User: The target is a bacterial antibiotic biosynthesis monooxygenase: MHAIYFRWKVASGHEQDFERAWQELTELIRAERGGLGSRLHRCADGHYFAYAQWPSELVWAVQPEPTARMAELRNQMRACAELVDGPLRGDVVADLLVSATPE

The starting binder is a nanobody, numbered sequentially along its chain: QVQLQESGGGLVQSGGSLRLSCAASRNISDFFLMGWYRQAPGNQRELVASINFLGRTFYVDSVKGRFTISRDIAENTVYLQMNSLNPEDTAVYYCKGRLIENLKLAQYWGKGTQVTVSS

Computed backbone of the complex, before any changes:
Amino acid sequence: MHAIYFRWKVASGHEQDFERAWQELTELIRAERGGLGSRLHRCADGHYFAYAQWPSELVWAVQPEPTARMAELRNQMRACAELVDGPLRGDVVADLLVSATPE
Amino acid sequence: QVQLQESGGGLVQSGGSLRLSCAASRNISDFFLMGWYRQAPGNQRELVASINFLGRTFYVDSVKGRFTISRDIAENTVYLQMNSLNPEDTAVYYCKGRLIENLKLAQYWGKGTQVTVSS
Repeated sequence: MHAIYFRWKVASGHEQDFERAWQELTELIRAERGGLGSRLHRCADGHYFAYAQWPSELVWAVQPEPTARMAELRNQMRACAELVDGPLRGDVVADLLVSATPE
Repeated sequence: QVQLQESGGGLVQSGGSLRLSCAASRNISDFFLMGWYRQAPGNQRELVASINFLGRTFYVDSVKGRFTISRDIAENTVYLQMNSLNPEDTAVYYCKGRLIENLKLAQYWGKGTQVTVSS
């Protein structure tokens, strides 16, 4: 597995719009592109960071152009936020994560 | 190359059930993502459900609670169980698989199977 980290500065008052666009985009990436999911985190300082997983670096690297909907969702996120750190990428060498929900 | 073959389509009354099968000519564990798409006349092909190599599933809102995607690795087959069918589910259903071949993304489609739901 290959992991990716991003950090965003989200404009005040736009948190719900950012979260909604991020959630829909993440679902499409899982459903159509083989992403292994992502977790979005709100920090005490108002920044957000996301952790995402992929089957391998190669699967991530060879992804085709975004669909029209994926591109629109990315634009909605950019309207709410600046990317301030990342992508930081690495291969998973130990995986001890557990789900908070049993599925 | 890789062949995906759908079966199990047909005519069914509203409220009925069908089970679609997608037989692969290759070990389905090689696909990092497999899924079912559908296309009604005059519409674009749209995602219905997908399953990844870890067995995690995704469903579009219009089919949640009614459709179930699953796989049988030993039979090299992916299934779509469709319950509580309504006329809006009428479409050609396609199986799709994604994998890496020769360090490149490869994707394969089946030929499709017709599902017709009468009122």

Reply: Nothing here is measured in an assay; every structure and every effect on binding is a model's prediction.

User: Does the binder mutation L33H strengthen binding to the target?

Reply: No, predicted binding gets much weaker. The binder's Leu33, in CDR1, rests against the target's Glu32, Arg33 and Gly34, where a helix runs into a loop. With histidine, no reliable bound arrangement emerges. A polar ring probably fits this spot less well than leucine's aliphatic branch.

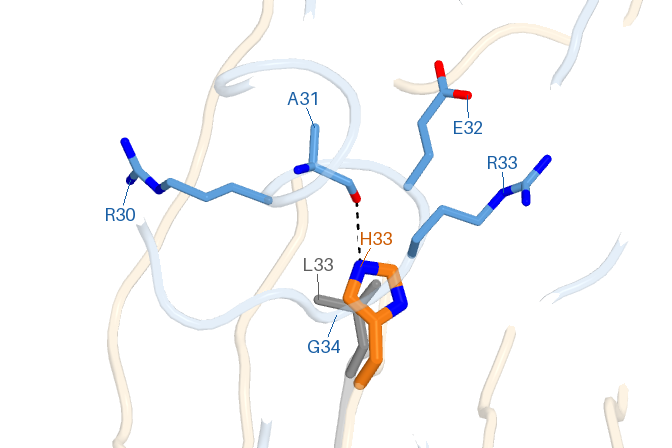
L33H beside target Arg30 to Gly34, with the old side chain gray, the new one orange and target residues blue. Throughout, dashed lines are the polar contacts of just the one model drawn; the discussion ignores those that don't recur across predictions.

User: Relative to the parent sequence, would F32E+F58K be expected to raise or lower binding?

Reply: Lower it, most likely by a lot. The binder's Phe32 contacts target Gly34 and Val59, while its Phe58, in CDR2, contacts target Glu27 and Ala31. The variant cannot be placed with confidence. Burying charges where aromatic rings sit may be costly, but neither mutation can be blamed individually.

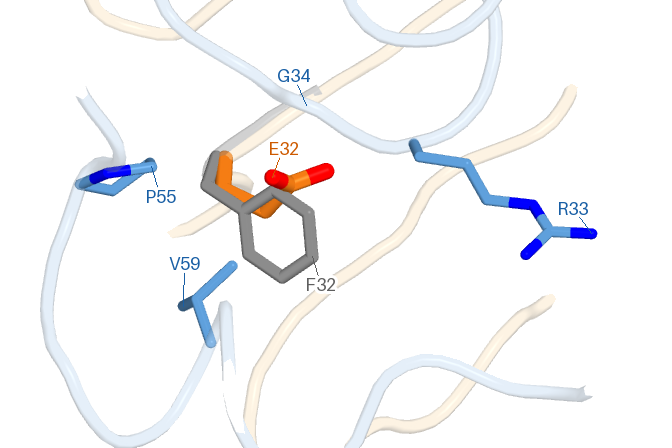
F32E, laid onto the earlier design's pose, near target Arg33, Gly34, Pro55 and Val59.

User: Is binding lower or higher after L103F?

Reply: Neither; it is predicted to be essentially the same. Leucine and phenylalanine at this CDR3 position both lie against target Leu58, and the larger ring finds no new partner. The parent sequence stays as it is.

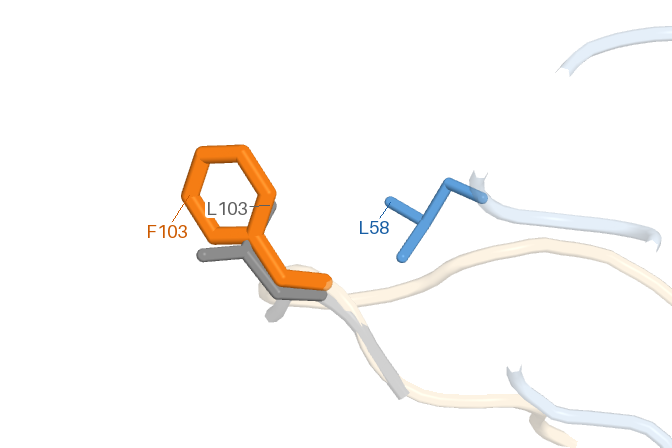
L103F beside target Leu58.

User: Would L103K be a gain or a loss for binding?

Reply: A predicted gain, and this design becomes the parent sequence. Lysine touches target Leu58 just as leucine does, so the contacts do not explain the improvement. Possibly its hydrocarbon stem serves for packing while its charged tip stays in water.

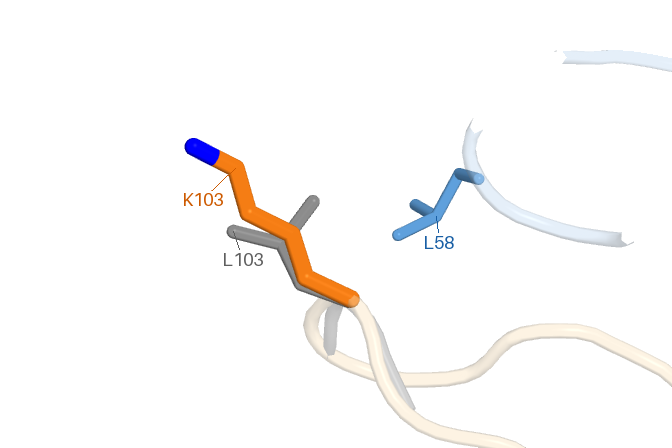
L103K beside target Leu58.

User: Does the L54F+I100D variant retain less affinity than the parent sequence?

Reply: Yes, it is predicted to retain far less. The binder's Leu54, in CDR2, meets target Leu36, and its Ile100, in CDR3, sits against target Leu58 and Val59. The mutated complex is too uncertain to read. Aspartate against that nonpolar patch is a plausible cause, though the bulkier Phe54 on the binder could also contribute.

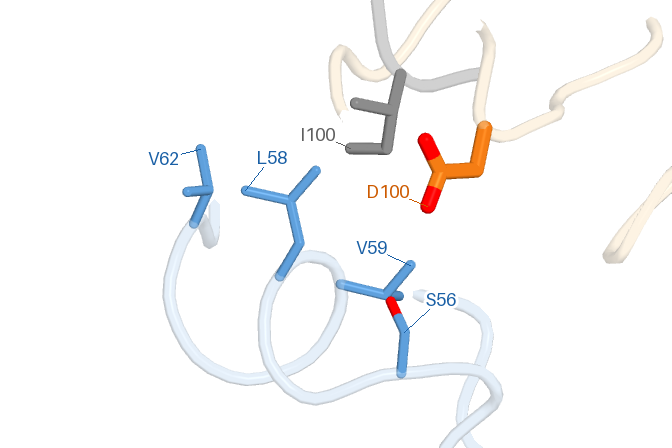
I100D near target Ser56, Leu58, Val59 and Val62.

User: Does N52L strengthen binding?

Reply: No, modelled binding gets much weaker. The binder's Asn52, in CDR2, only grazes target Leu36, yet leucine leaves the design without a dependable binding mode. So slight a contact does not explain the loss; asparagine's compact, polar side chain may help shape the loop.

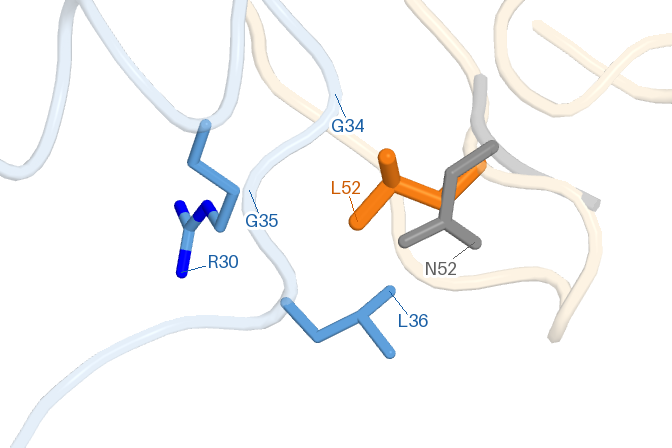
N52L near target Arg30, Gly34, Gly35 and Leu36.

User: Would R98L be expected to raise or lower binding relative to the parent sequence?

Reply: Raise it, most likely. The binder's Arg98, in CDR3, hydrogen-bonds to the backbone of target Glu32 but lies near another positive charge, target Arg33. Leucine gives up that bond and only brushes target Glu32, which gains a hydrogen bond from the binder's Tyr37. Relief of repulsion, along with the new bond, probably outweighs what is lost. R98L joins L103K in the parent sequence.

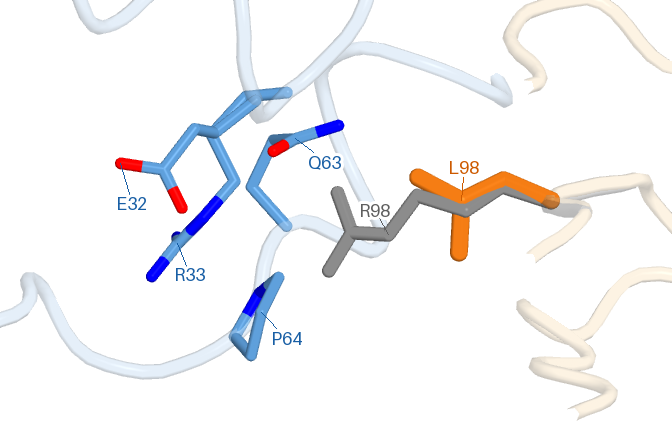
R98L near target Glu32, Arg33, Gln63 and Pro64.

User: Is binding lower or higher after I100F?

Reply: Much lower, by prediction. Isoleucine fits against target Leu58 and Val59, whereas the phenylalanine design has no convincing placement. Being hydrophobic is apparently not enough here, and a rigid ring may be too bulky for this helix surface.

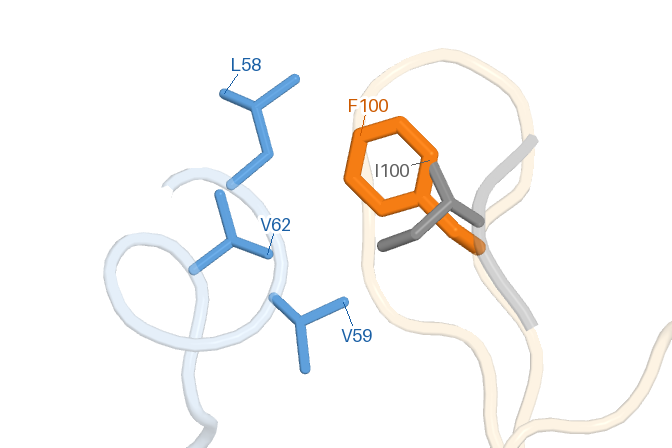
I100F beside target Leu58, Val59 and Val62.

User: Would L33R be a gain or a loss?

Reply: A large predicted loss. Leucine's fit against target Glu32, Arg33 and Gly34 gives way to an unresolved interface. Although a target glutamate is nearby, a long, charged side chain seems to suit this close packing no better than histidine does.

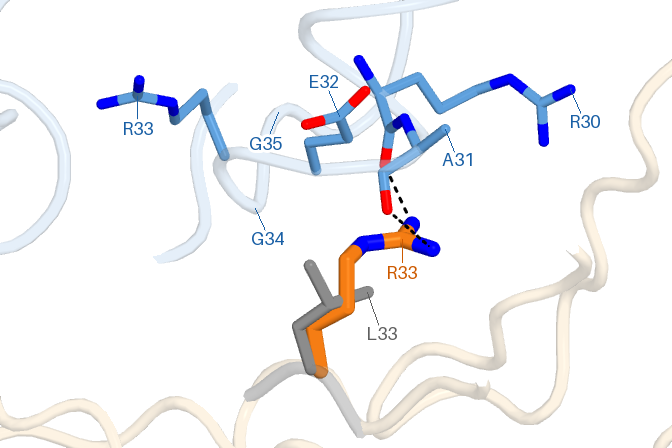
L33R beside target Arg30 to Gly35.

User: Does the F53L variant retain less affinity than the parent sequence?

Reply: No, its expected affinity is about the same. The binder's Phe53, in CDR2, touches target Leu36 and Pro55, and leucine keeps only the proline. Neighbours may compensate, since binder Phe32 now reaches target Pro55 and binder Asn52 settles against target Leu36. The mutation is not carried forward.

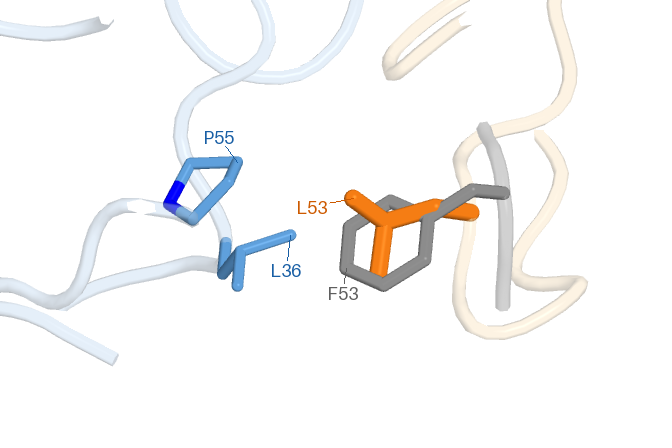
F53L beside target Leu36 and Pro55.

User: Does R56L strengthen binding?

Reply: No, computed binding stays about the same. The binder's Arg56, in CDR2, makes only glancing contact with target Arg30, and leucine finds no lasting partner. There seems little to lose here in this parent sequence, which keeps its arginine.

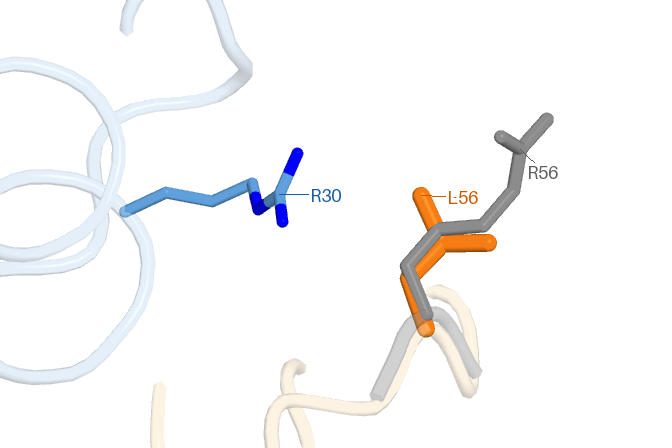
R56L near target Arg30.

User: Relative to the parent sequence, would L33Y be expected to raise or lower binding?

Reply: Lower it sharply, most likely. Tyrosine hydrogen-bonds to the backbone of target Ala31 and lies against target Ala31, Glu32 and Gly34, but drops leucine's contact with target Arg33. Target Glu32 also loses its hydrogen bond from binder Tyr37 and its packing with the framework's Leu47. The larger ring appears to make its own contacts at its neighbours' expense.

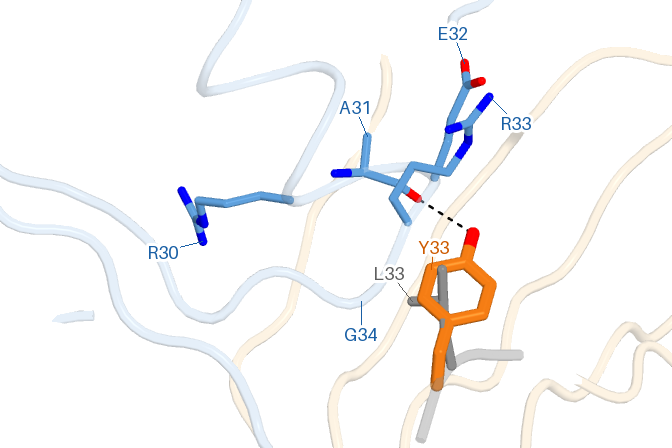
L33Y beside target Arg30 to Gly34.

User: Is binding lower or higher after T57W?

Reply: Neither; the prediction is essentially unchanged. Threonine and tryptophan at this CDR2 position both hydrogen-bond to target Arg30 through the binder's backbone, which probably explains why so different a side chain is tolerated. The parent sequence keeps threonine.

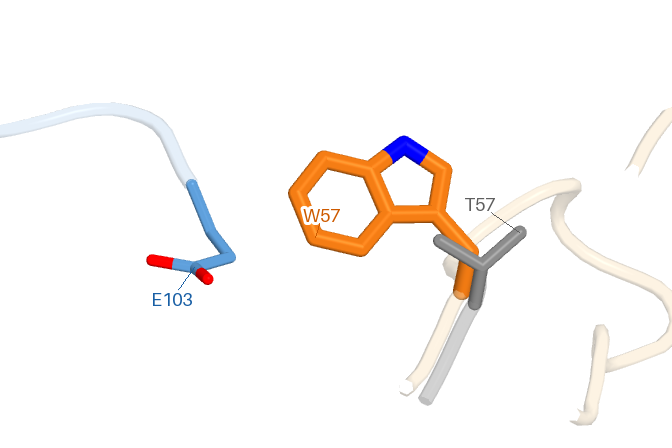
T57W with target Glu103.

User: Would F53Y+F58A be a gain or a loss?

Reply: A predicted gain, and both mutations enter the parent sequence. The binder's Tyr53 keeps the contact with target Pro55 but not Leu36, and its Ala58 keeps target Ala31 but not Glu27. These reduced contacts do not explain the gain. Removing a nonpolar ring from beside the target's acidic Glu27 might help, as might tyrosine's added polarity, but neither mutation is seen alone.

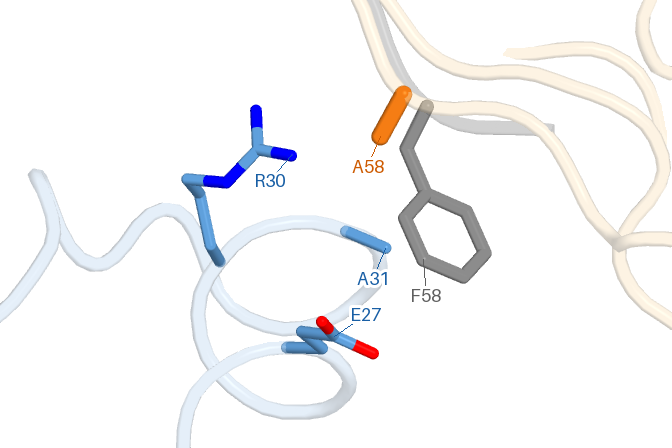
F58A near target Glu27, Arg30 and Ala31.

User: Does the N52Q+A58F variant retain less affinity than the parent sequence?

Reply: Yes, far less in the prediction. Where asparagine skims target Leu36, the binder's Gln52 hydrogen-bonds to the backbones of target Arg30 and Gly35. Its restored Phe58 touches target Ala31, as alanine does. However, binder Leu47 loses target Ala31, and binder Thr57 loses its backbone bond to target Arg30. The larger side chains may shift CDR2 out of position, though their effects cannot be separated.

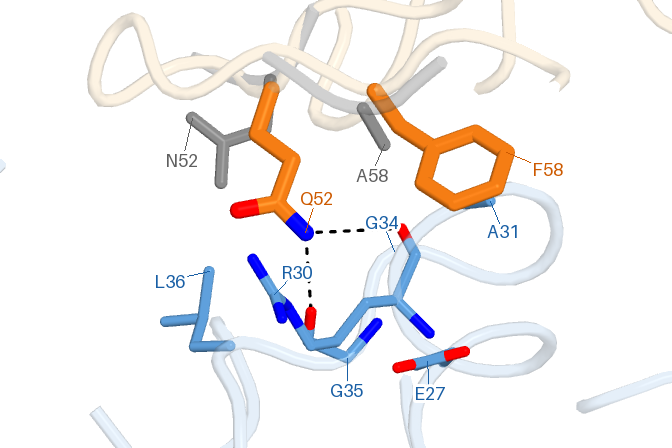
N52Q+A58F near target Glu27, Arg30, Ala31 and Gly34 to Leu36.

User: Does N52Y+R56H strengthen binding?

Reply: No, predicted binding gets much weaker. In the current parent sequence, Asn52 lightly touches target Leu36 and Arg56 forms a salt bridge with target Glu103. The variant yields no trustworthy complex. Tyrosine may crowd the target's loop, and the shorter, mostly neutral histidine is unlikely to keep the bridge; either could matter.

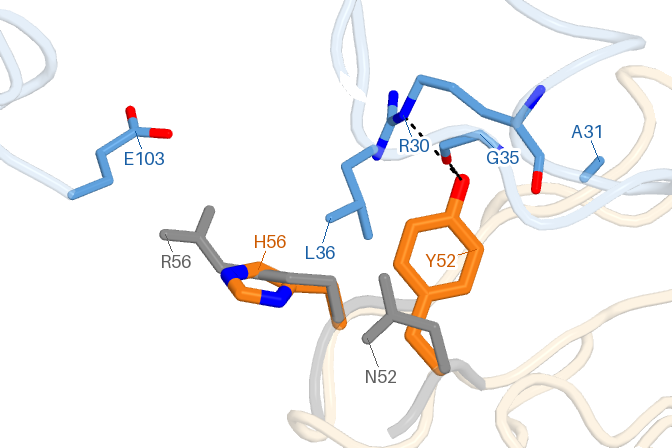
N52Y+R56H near target Arg30, Ala31, Gly35, Leu36 and Glu103.

User: Which design is best overall?

Reply: The one carrying F53Y+F58A+R98L+L103K, predicted to bind far better than the starting nanobody: QVQLQESGGGLVQSGGSLRLSCAASRNISDFFLMGWYRQAPGNQRELVASINYLGRTAYVDSVKGRFTISRDIAENTVYLQMNSLNPEDTAVYYCKGLLIENKKLAQYWGKGTQVTVSS

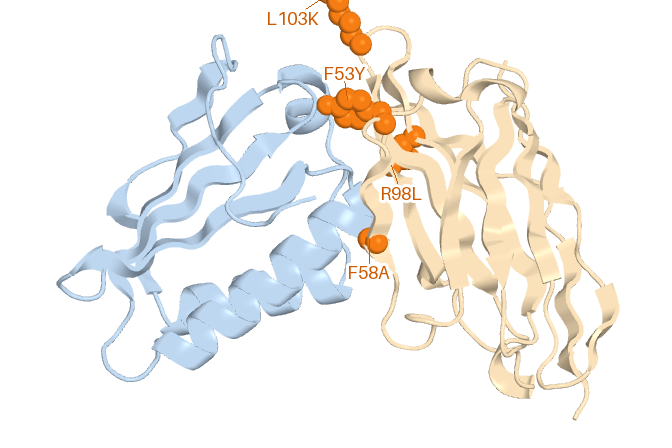
The whole final complex, with the target pale blue, the binder pale orange and side chains that differ from the start as orange spheres.

User: What does this target want from a binder?

Reply: The predictions favor medium-sized aliphatic side chains at two sites: binder Leu33 against target Glu32 to Gly34, and binder Ile100 against target Leu58 and Val59. Around them, binder Phe32 covers target Gly34 and Val59, binder Leu47 meets target Ala31 and Glu32, and binder Leu105 meets target Val62 and Pro64. The binder's polar links run from Ser50 to the backbone of target Ala31, from the backbone of Thr57 to target Arg30, and from Arg56 to target Glu103.

On the binder, they also favor neutral leucine over arginine at 98, near target Arg33, lysine at 103, and Tyr53 together with a small Ala58. Positions 53, 56 and 57 tolerate change, although the evidence for 56 comes from a design without the salt bridge.

They argue against rings or charges at binder positions 33 and 100, against charging 32 and 58 together, and against replacing the compact Asn52 with something larger. Extra hydrogen bonds do not appear to pay when the side chains that make them displace existing contacts.